# Mutating a nanobody against a Kitasatospora acyl carrier protein

The target was an acyl carrier protein, or possibly one domain of it, from an unclassified Kitasatospora.

Target sequence: MATTTEHGPVVADIIGIFADILDADGEISPDSDFFESGGNSVLAGVLVAKLQKAFQAKVTIREVFAASTPAQLADVVVARAAAPR

Starting nanobody: DVQLVESGGGLVNPGGSLRLSCAASGRTFGIVAMGWFRQAPGKEREFVVAILRSGRTEDAVSLEGRFTISRDNAKNTVYLQINSLRPEDTAVYYCASTGFVYDPSAGRYKPYKYWGQGTLVTVSS

A model of the two together, with the target as the first chain:
Amino acid sequence: MATTTEHGPVVADIIGIFADILDADGEISPDSDFFESGGNSVLAGVLVAKLQKAFQAKVTIREVFAASTPAQLADVVVARAAAPR
Amino acid sequence: DVQLVESGGGLVNPGGSLRLSCAASGRTFGIVAMGWFRQAPGKEREFVVAILRSGRTEDAVSLEGRFTISRDNAKNTVYLQINSLRPEDTAVYYCASTGFVYDPSAGRYKPYKYWGQGTLVTVSS
Repeated sequence: MATTTEHGPVVADIIGIFADILDADGEISPDSDFFESGGNSVLAGVLVAKLQKAFQAKVTIREVFAASTPAQLADVVVARAAAPR
Repeated sequence: DVQLVESGGGLVNPGGSLRLSCAASGRTFGIVAMGWFRQAPGKEREFVVAILRSGRTEDAVSLEGRFTISRDNAKNTVYLQINSLRPEDTAVYYCASTGFVYDPSAGRYKPYKYWGQGTLVTVSS
């Protein structure tokens, strides 16, 4: 599977967002689960707002629960940014 | 435990401004974020604004920058400045705190989330 290079900059950006929200210096990987890393529904609100501002991608809190790692969220964000409005 | 005390709500005129305060007390170690949510009558509680440990802030895009959070670390207090008040801003405003606290029974840090009791802001018409 050669998937990380195509989304690499987006994954890296989301890792930074996770680390900032969760106050988790250097411990966030593409596979780190937001909620296992200390997230909750309050912090998911912050995450959704940051994703909308960073990527112009409307992601719901429900979608964060379903795609809760940076790698998974990158797929959602890229699909949302590519879709016609 | 973290205890949150909100203050500063009241009746205001449209176009006015209001500052709410939220003081955190108790075990404040491990706070990652503090922020504000609101709940208007008949509506679900919605995210307003938060400040992270780094000092970075994040607000809901729909609020058009009228809501500004600030923090006084010496007092362990966050403030919500609400400008250009509109009748649709009428709501109960809740302070929230989240972070980590050590759990001796589990032998590790556990996440926490606390809410205040809320403070009512009413914008007259």

The site was mostly helical, with a hydrophobic patch formed by target V42, L43, V46 and A49. Around it lay the target's polar N40 and S41, basic K50 and K53, and acidic D20 and D23. Structures and outcomes alike came from a prediction model, with nothing measured in a laboratory.

Numbering is sequential along each chain and follows no antibody scheme. Every mutation was in the binder, and each trial was built on the running best and compared with it.

## Trial 1: A50Y+R53N+K113L

In the binder's CDR2, A50 grazed target V46 and R53 formed a salt bridge with target D23. In CDR3, K113 hydrogen-bonded to target S41 and rested against target V42. Predicted affinity fell sharply. No reliable pose emerged, so crowding by the tyrosine and loss of the polar contacts were only possible explanations.

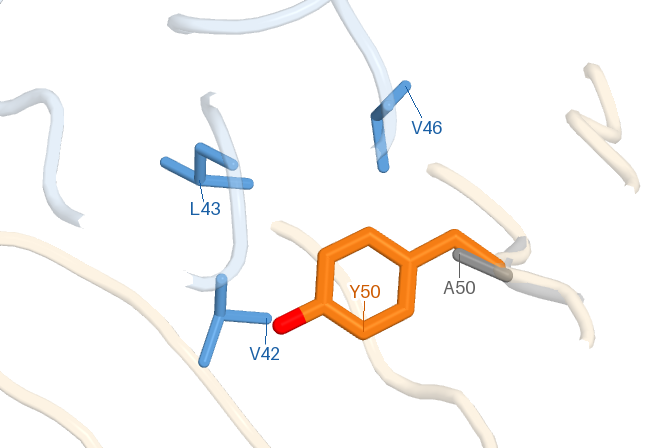
A50Y overlaid on the earlier pose, with the old side chain gray, the new one orange, and target V42, L43 and V46 blue. In every panel, a dashed line is a polar contact in that particular model; the text follows the consensus of the predictions, so the two can differ.

## Trial 2: L52S+D59A

Both mutations were in CDR2, where L52 lay against target I21 and D59 held target K53 through a salt bridge and a backbone hydrogen bond. The variant scored below the running best. It could not be placed with confidence, and removing either a hydrophobic contact or a charge pair might have been responsible.

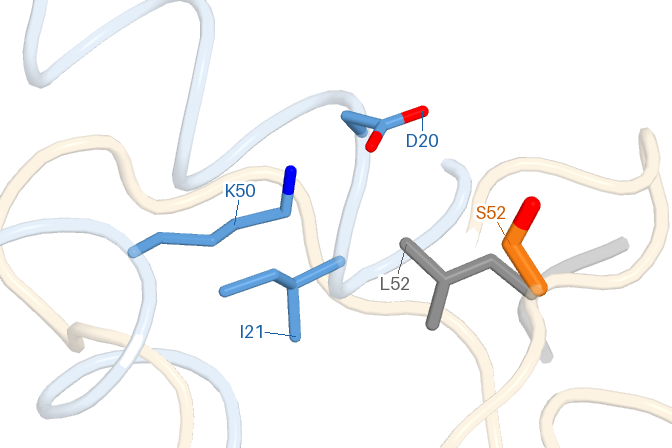
L52S overlaid on the earlier pose, near target D20, I21 and K50.

## Trial 3: E58Y+K113Y

Binder E58 in CDR2 lay across target V46, A49 and K50 and formed salt bridges with target K50 and K53. Binder K113 contacted target S41 and V42. The two tyrosines were predicted to diminish binding greatly. The pose was uncertain, but a neutral ring at position 58 could not have supplied those salt bridges.

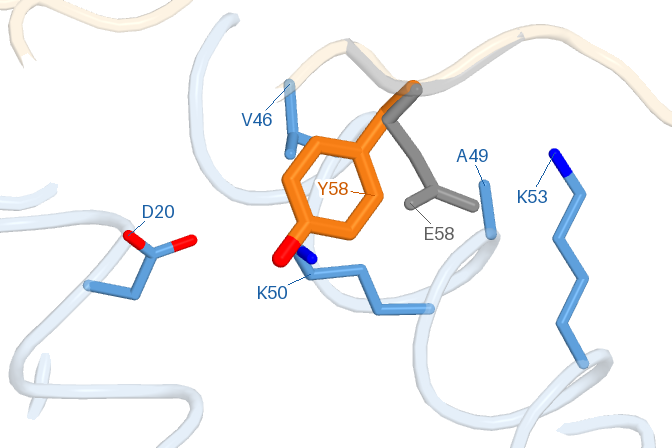
E58Y overlaid on the earlier pose, among target D20, V46, A49, K50 and K53.

## Trial 4: G30D+R53G+A106G+K113Y

Binder G30 in CDR1 and A106 in CDR3 had no lasting contacts, whereas R53 paired with target D23 and K113 met target S41 and V42. Predicted affinity decreased steeply, and no dependable pose was found. Every variant with leucine or tyrosine at 113 had now lost, though always with other mutations that could share the blame.

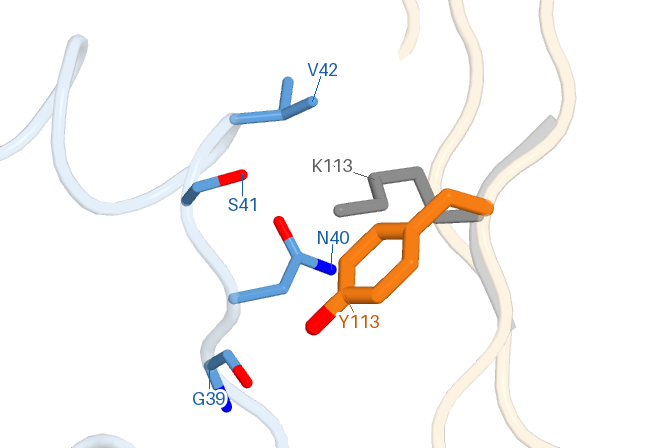
K113Y overlaid on the earlier pose, beside target G39, N40, S41 and V42.

## Trial 5: R56N+P111N

Binder R56 in CDR2 leaned on target D20 and formed a salt bridge with it, while P111 in CDR3 brushed target G38. This pair scored far below the running best. Losing the salt bridge was a plausible cause, although there was no trustworthy pose to check, and removing the proline might also have loosened CDR3.

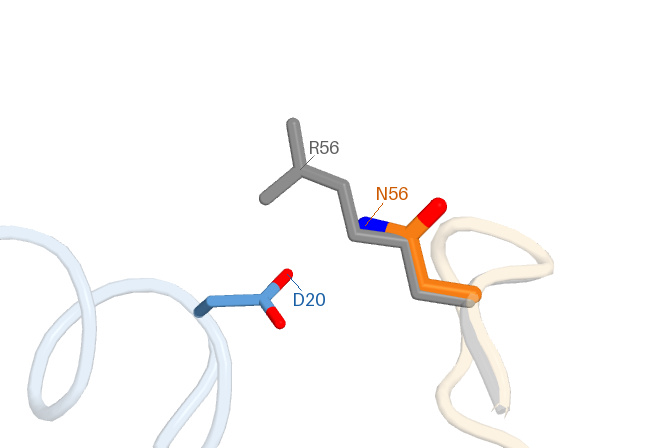
R56N overlaid on the earlier pose, with target D20.

## Trial 6: A50L+F100S

Binder A50 only just reached target V46, and F100 in CDR3 sat against target G38. Predicted affinity again fell a long way, leaving the starting design as the running best. The model did not settle on a pose. Serine may have been too small to cover the target backbone as phenylalanine had, but its effect was not separated from the leucine's.

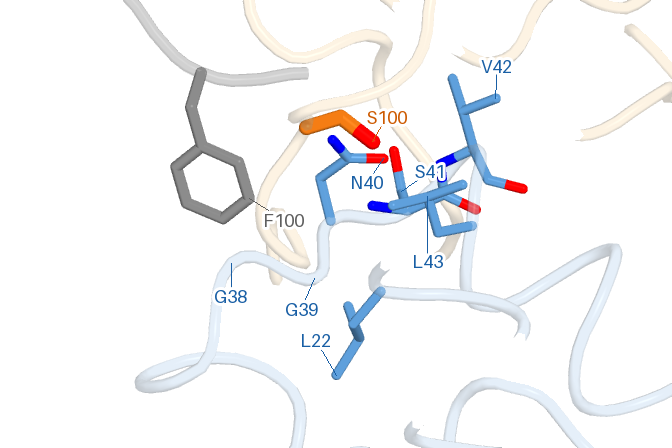
F100S overlaid on the earlier pose, near target L22 and the stretch from G38 to L43.

## Trial 7: K113P

Binder K113, with its hydrogen bond to target S41 and contact with target V42, was mutated alone. Predicted affinity rose, and the variant became the running best. P113 settled against target N40, and binder L52 gained contact with target V46. The lysine's hydrogen bond was evidently dispensable. Proline may have helped by stiffening the end of CDR3 or by removing a poorly placed positive charge.

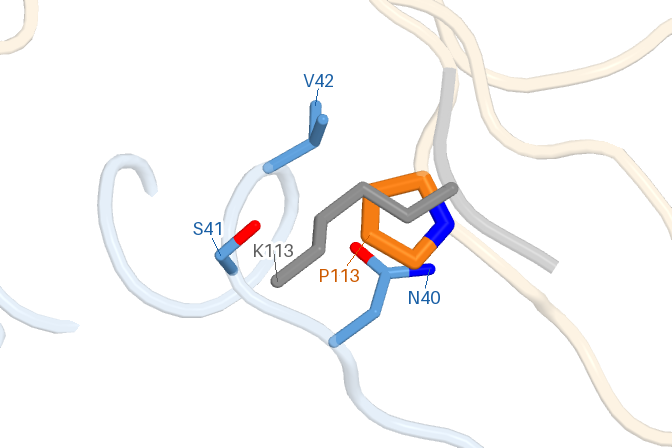
K113P beside target N40, S41 and V42, with the old binder overlaid on the new pose.

## Trial 8: V32E+E58H

In the running best, V32 in CDR1 had no persistent contact, while E58 bridged target K50 and K53 and lay on target V46 and A49. Predicted affinity was about unchanged, and the pair was not kept. The pose shifted, with H58 against target I21 and V46 and E32 just reaching target N40. Binder A33 gained contact with target V42, but binder E44 lost its salt bridge to target R62. Gains and losses seemed to cancel.

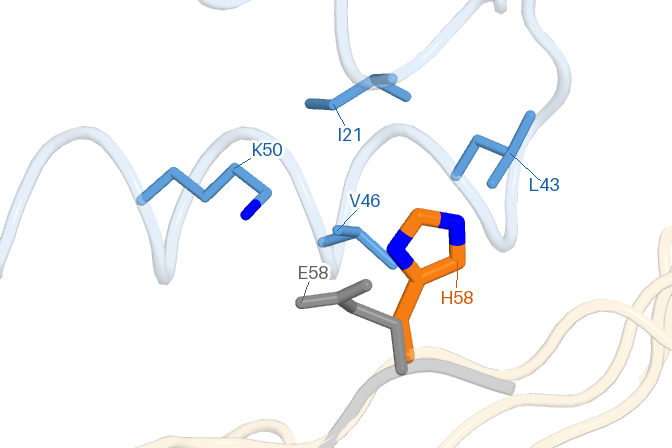
E58H near target I21, L43, V46 and K50, with the old binder overlaid on the new pose.

## Trial 9: E58H

Here histidine alone replaced binder E58, the partner of target K50 and K53. The variant scored far below the running best and had no convincing pose. Comparison with trial 8 implied that V32E had offset the cost of this mutation, perhaps by supporting the shifted arrangement.

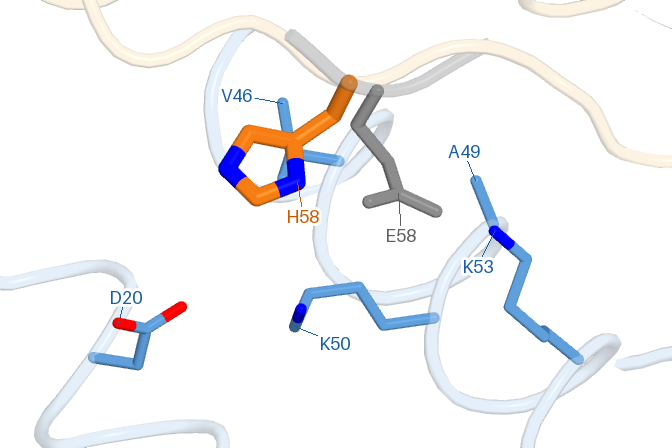
E58H with target D20, V46, A49, K50 and K53.

## Trial 10: E58Y+Y112K

Binder E58 paired with the two target lysines, and Y112 in CDR3 lightly touched target N40. The combination was predicted to diminish binding. Y58 hydrogen-bonded to target D20 and lay against target V46 and K50, while K112 found no stable partner. Salt bridges from binder R53 to target D23 and binder D59 to target K53 also disappeared. The ring's contacts probably did not repay the lost charge pairs.

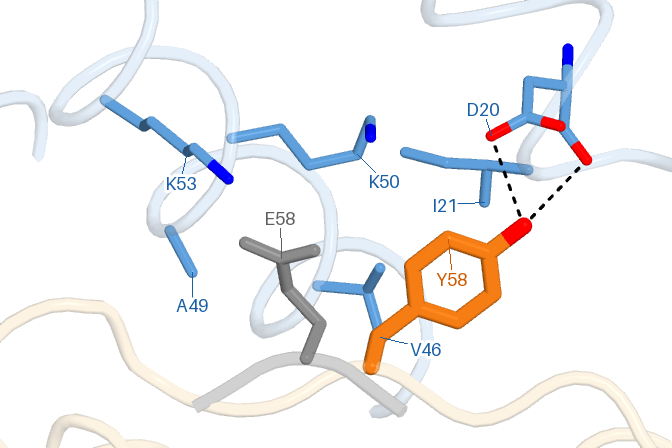
E58Y among target D20, I21, V46, A49, K50 and K53.

## Trial 11: D59T+P113E

Binder D59 made a salt bridge and a backbone hydrogen bond with target K53, and P113 rested on target N40. Predicted affinity increased, and both mutations were carried forward. T59 kept the backbone bond, while framework E64 took over the salt bridge to target K53. E113 fitted against target S41 and hydrogen-bonded to its backbone. A carboxylate often suits the exposed amides at the start of a helix, which may explain the gain, though neither mutation was tested alone.

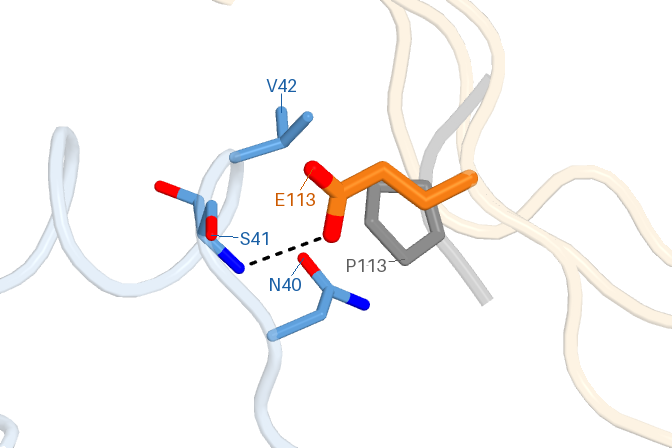
P113E beside target N40, S41 and V42.

## Trial 12: A50S

Binder A50 made only glancing contact with target V46. With serine there, predicted affinity fell sharply and the pose became uncertain. The added hydroxyl may have been costly to bury beside the hydrophobic patch, or may have disturbed CDR2. The slight original contact did not explain so large an effect.

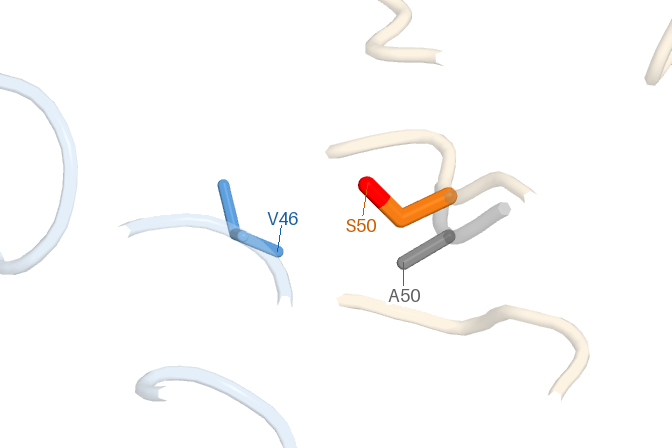
A50S next to target V46.

## Trial 13: A106S

Binder A106 in CDR3 had no regular contact with the target. The variant scored level with the running best and was not retained. S106 also made no steady contact, as expected for a position outside the interface, although binder E113 no longer packed against target S41.

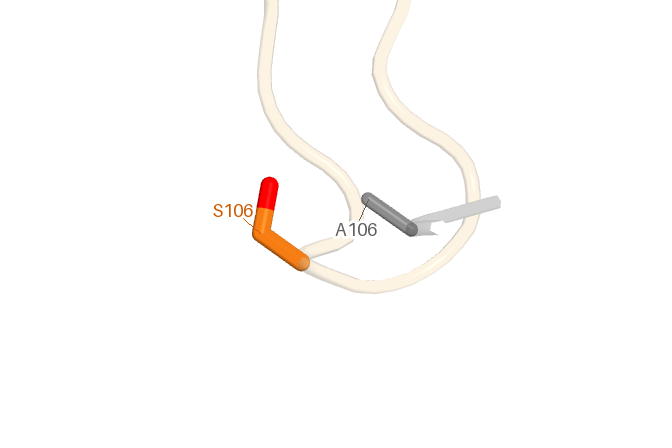
A106S with the old binder overlaid on the new pose and no target residue close enough to draw.

## Trial 14: V32E+A50L+L52Y

Binder V32 now rested on target L43, A50 grazed target V46, and L52 skimmed both. Together the mutations were predicted to boost binding, and all three entered the running best. L50 packed against target V42, Y52 brushed target V46, and E32 had no stable contact. Hydrogen bonds appeared from binder E44 to target T60 and, through backbone, from binder Y112 to target N40, while binder E58 lost packing against target A49 and K50. Better coverage of target V42 may have contributed, but no single mutation could be credited.

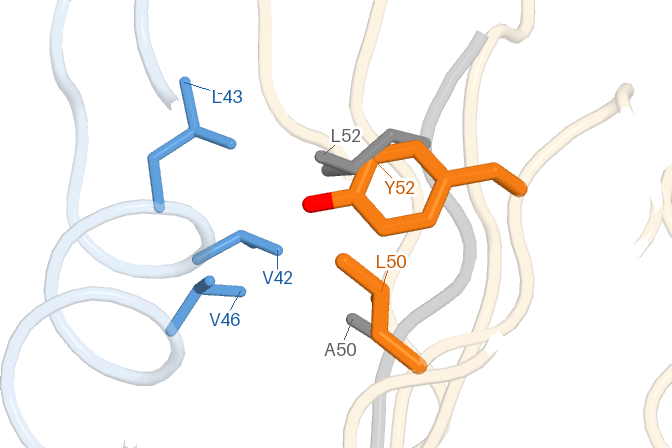
A50L+L52Y with target V42, L43 and V46.

## Trial 15: E58H

By now binder E58 retained just its salt bridge to target K50. Predicted affinity decreased greatly with histidine. H58 lay against target V46 and K50, but binder E44 lost its contacts with target T60 and R62. Packing seemed a poor substitute for the charge pair here, and because binder E32 was already present, the compensation seen in trial 8 was not general.

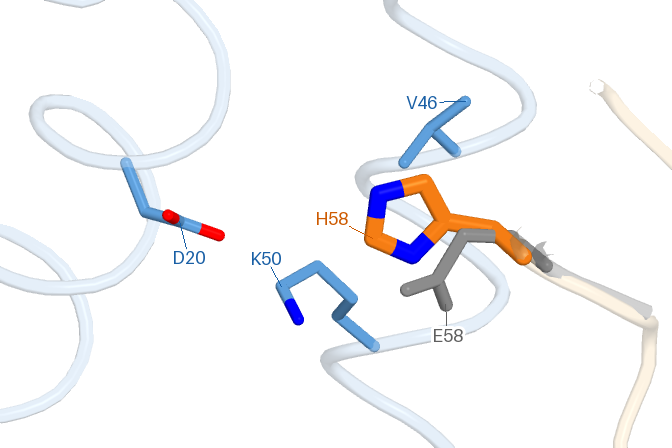
E58H near target D20, V46 and K50.

## Trial 16: L50G+Y52K+A96S+E113G

Binder L50 pressed on target V42, which A96 in CDR3 touched lightly. Y52 grazed target V46, and E113 sat against target N40 and S41, bonding to the latter's backbone. The variant scored far below the running best and could not be placed reliably. The glycines removed side chains from both the hydrophobic patch and its polar edge, a likely cost, though the other mutations may have added to it.

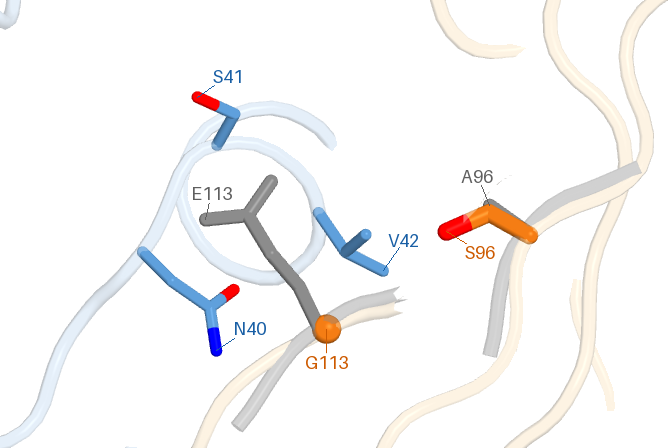
A96S+E113G overlaid on the earlier pose, beside target N40, S41 and V42.

## Trial 17: E58W+F100M

Binder E58 paired with target K50, while F100 no longer had a consistent contact. Predicted affinity fell steeply. W58 leaned on target K50, and M100 found no partner. Trading the salt bridge for a bulky neutral ring was the visible change and a possible cause, but an effect of methionine on the shape of CDR3 could not be excluded.

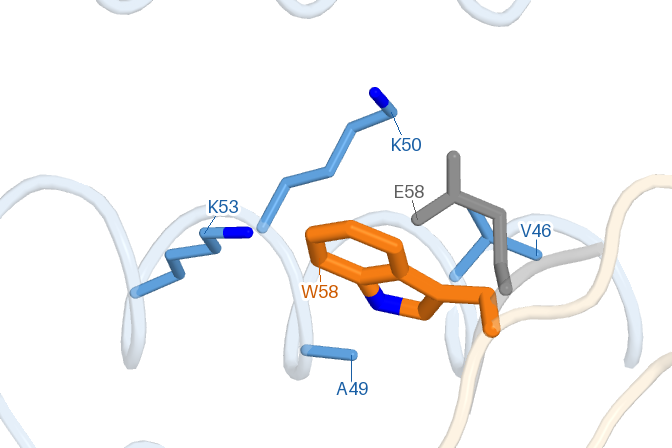
E58W among target V46, A49, K50 and K53.

## Trial 18: E58H+A106S+R108T

Of these binder residues, only E58 had a steady partner, target K50. A106 and R108 in CDR3 had none. The set was predicted to diminish binding severely. H58 rested on target V46, and S106 and T108 remained uninvolved. Binder R56 no longer sat close to the like-charged target K50, but any relief apparently did not make up for the lost salt bridge.

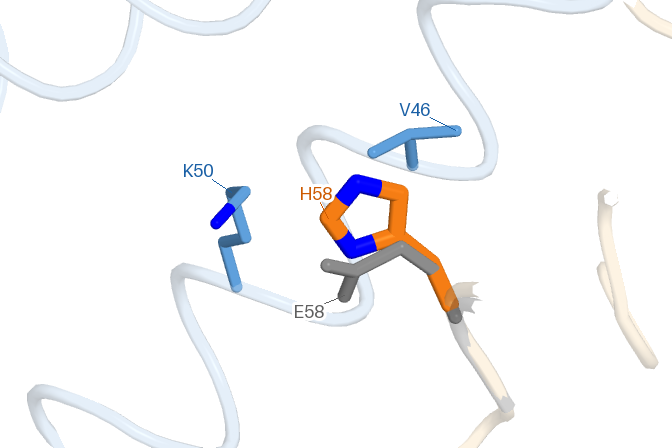
E58H with target V46 and K50.

## Trial 19: M34E+L50A+E58H+D103N

Binder M34 in CDR1 and D103 in CDR3 had no lasting contacts, L50 lay on target V42, and E58 bridged to target K50. Predicted affinity rose, and all four mutations were kept. H58 packed against target V46, E34 grazed target V42, A50 brushed both, and N103 had no partner. Binder Y52 now covered target L43 and V46, and binder E32 hydrogen-bonded to target N40 as binder T98 and Y112 lost their bonds to it. Shrinking residue 50 may have let the two rings settle onto the patch, although the mutations were not separated.

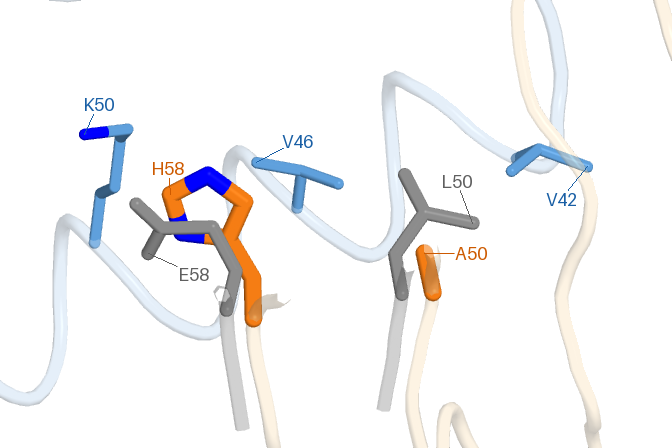
L50A+E58H with target V42, V46 and K50.

## What the predictions favored

The design from trial 19 was the overall best and scored far above the start, with a confidently predicted interface. Its net mutations were V32E+M34E+L52Y+E58H+D59T+D103N+K113E.

Final nanobody: DVQLVESGGGLVNPGGSLRLSCAASGRTFGIEAEGWFRQAPGKEREFVVAIYRSGRTHTAVSLEGRFTISRDNAKNTVYLQINSLRPEDTAVYYCASTGFVYNPSAGRYKPYEYWGQGTLVTVSS

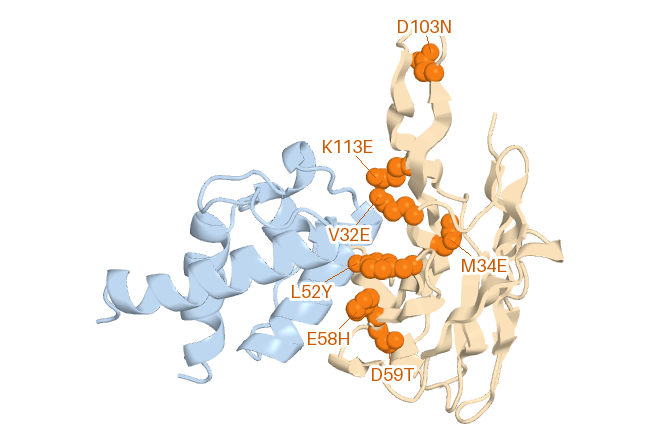
The whole final complex, with the target pale blue, the binder pale orange, and side chains that differ from the start as orange spheres.

The predictions favored aromatic cover for the hydrophobic patch, much of it from framework residues that were never varied. Binder F37 lay on target V42 and I61, F47 on target G45, V46 and A49, and Y52 on target L43 and V46. Binder V61, T98 and W115 added packing around them.

At the rim, the favored binder residues were mostly acidic. E113 bonded to target S41 and E32 to target N40, while E44 paired with target R62 and E64 with target K53. Binder R56 supplied a positive charge for target D20. At binder position 113, proline scored above lysine, and glutamate together with D59T scored higher still. Leucine, tyrosine and glycine there appeared only in losing combinations.

Binder positions 50 and 58 depended on their neighbors. Position 50 suited alanine or, in one combination, leucine, whereas serine alone was heavily penalized. Position 58 generally favored glutamate facing target K50, and every variant with tyrosine or tryptophan there lost. Histidine accompanied a gain only alongside M34E+L50A+D103N, with E32 and Y52 already in place. The predictions therefore argued against a polar side chain at 50, and against giving up the charge at 58 without other changes around the hydrophobic patch.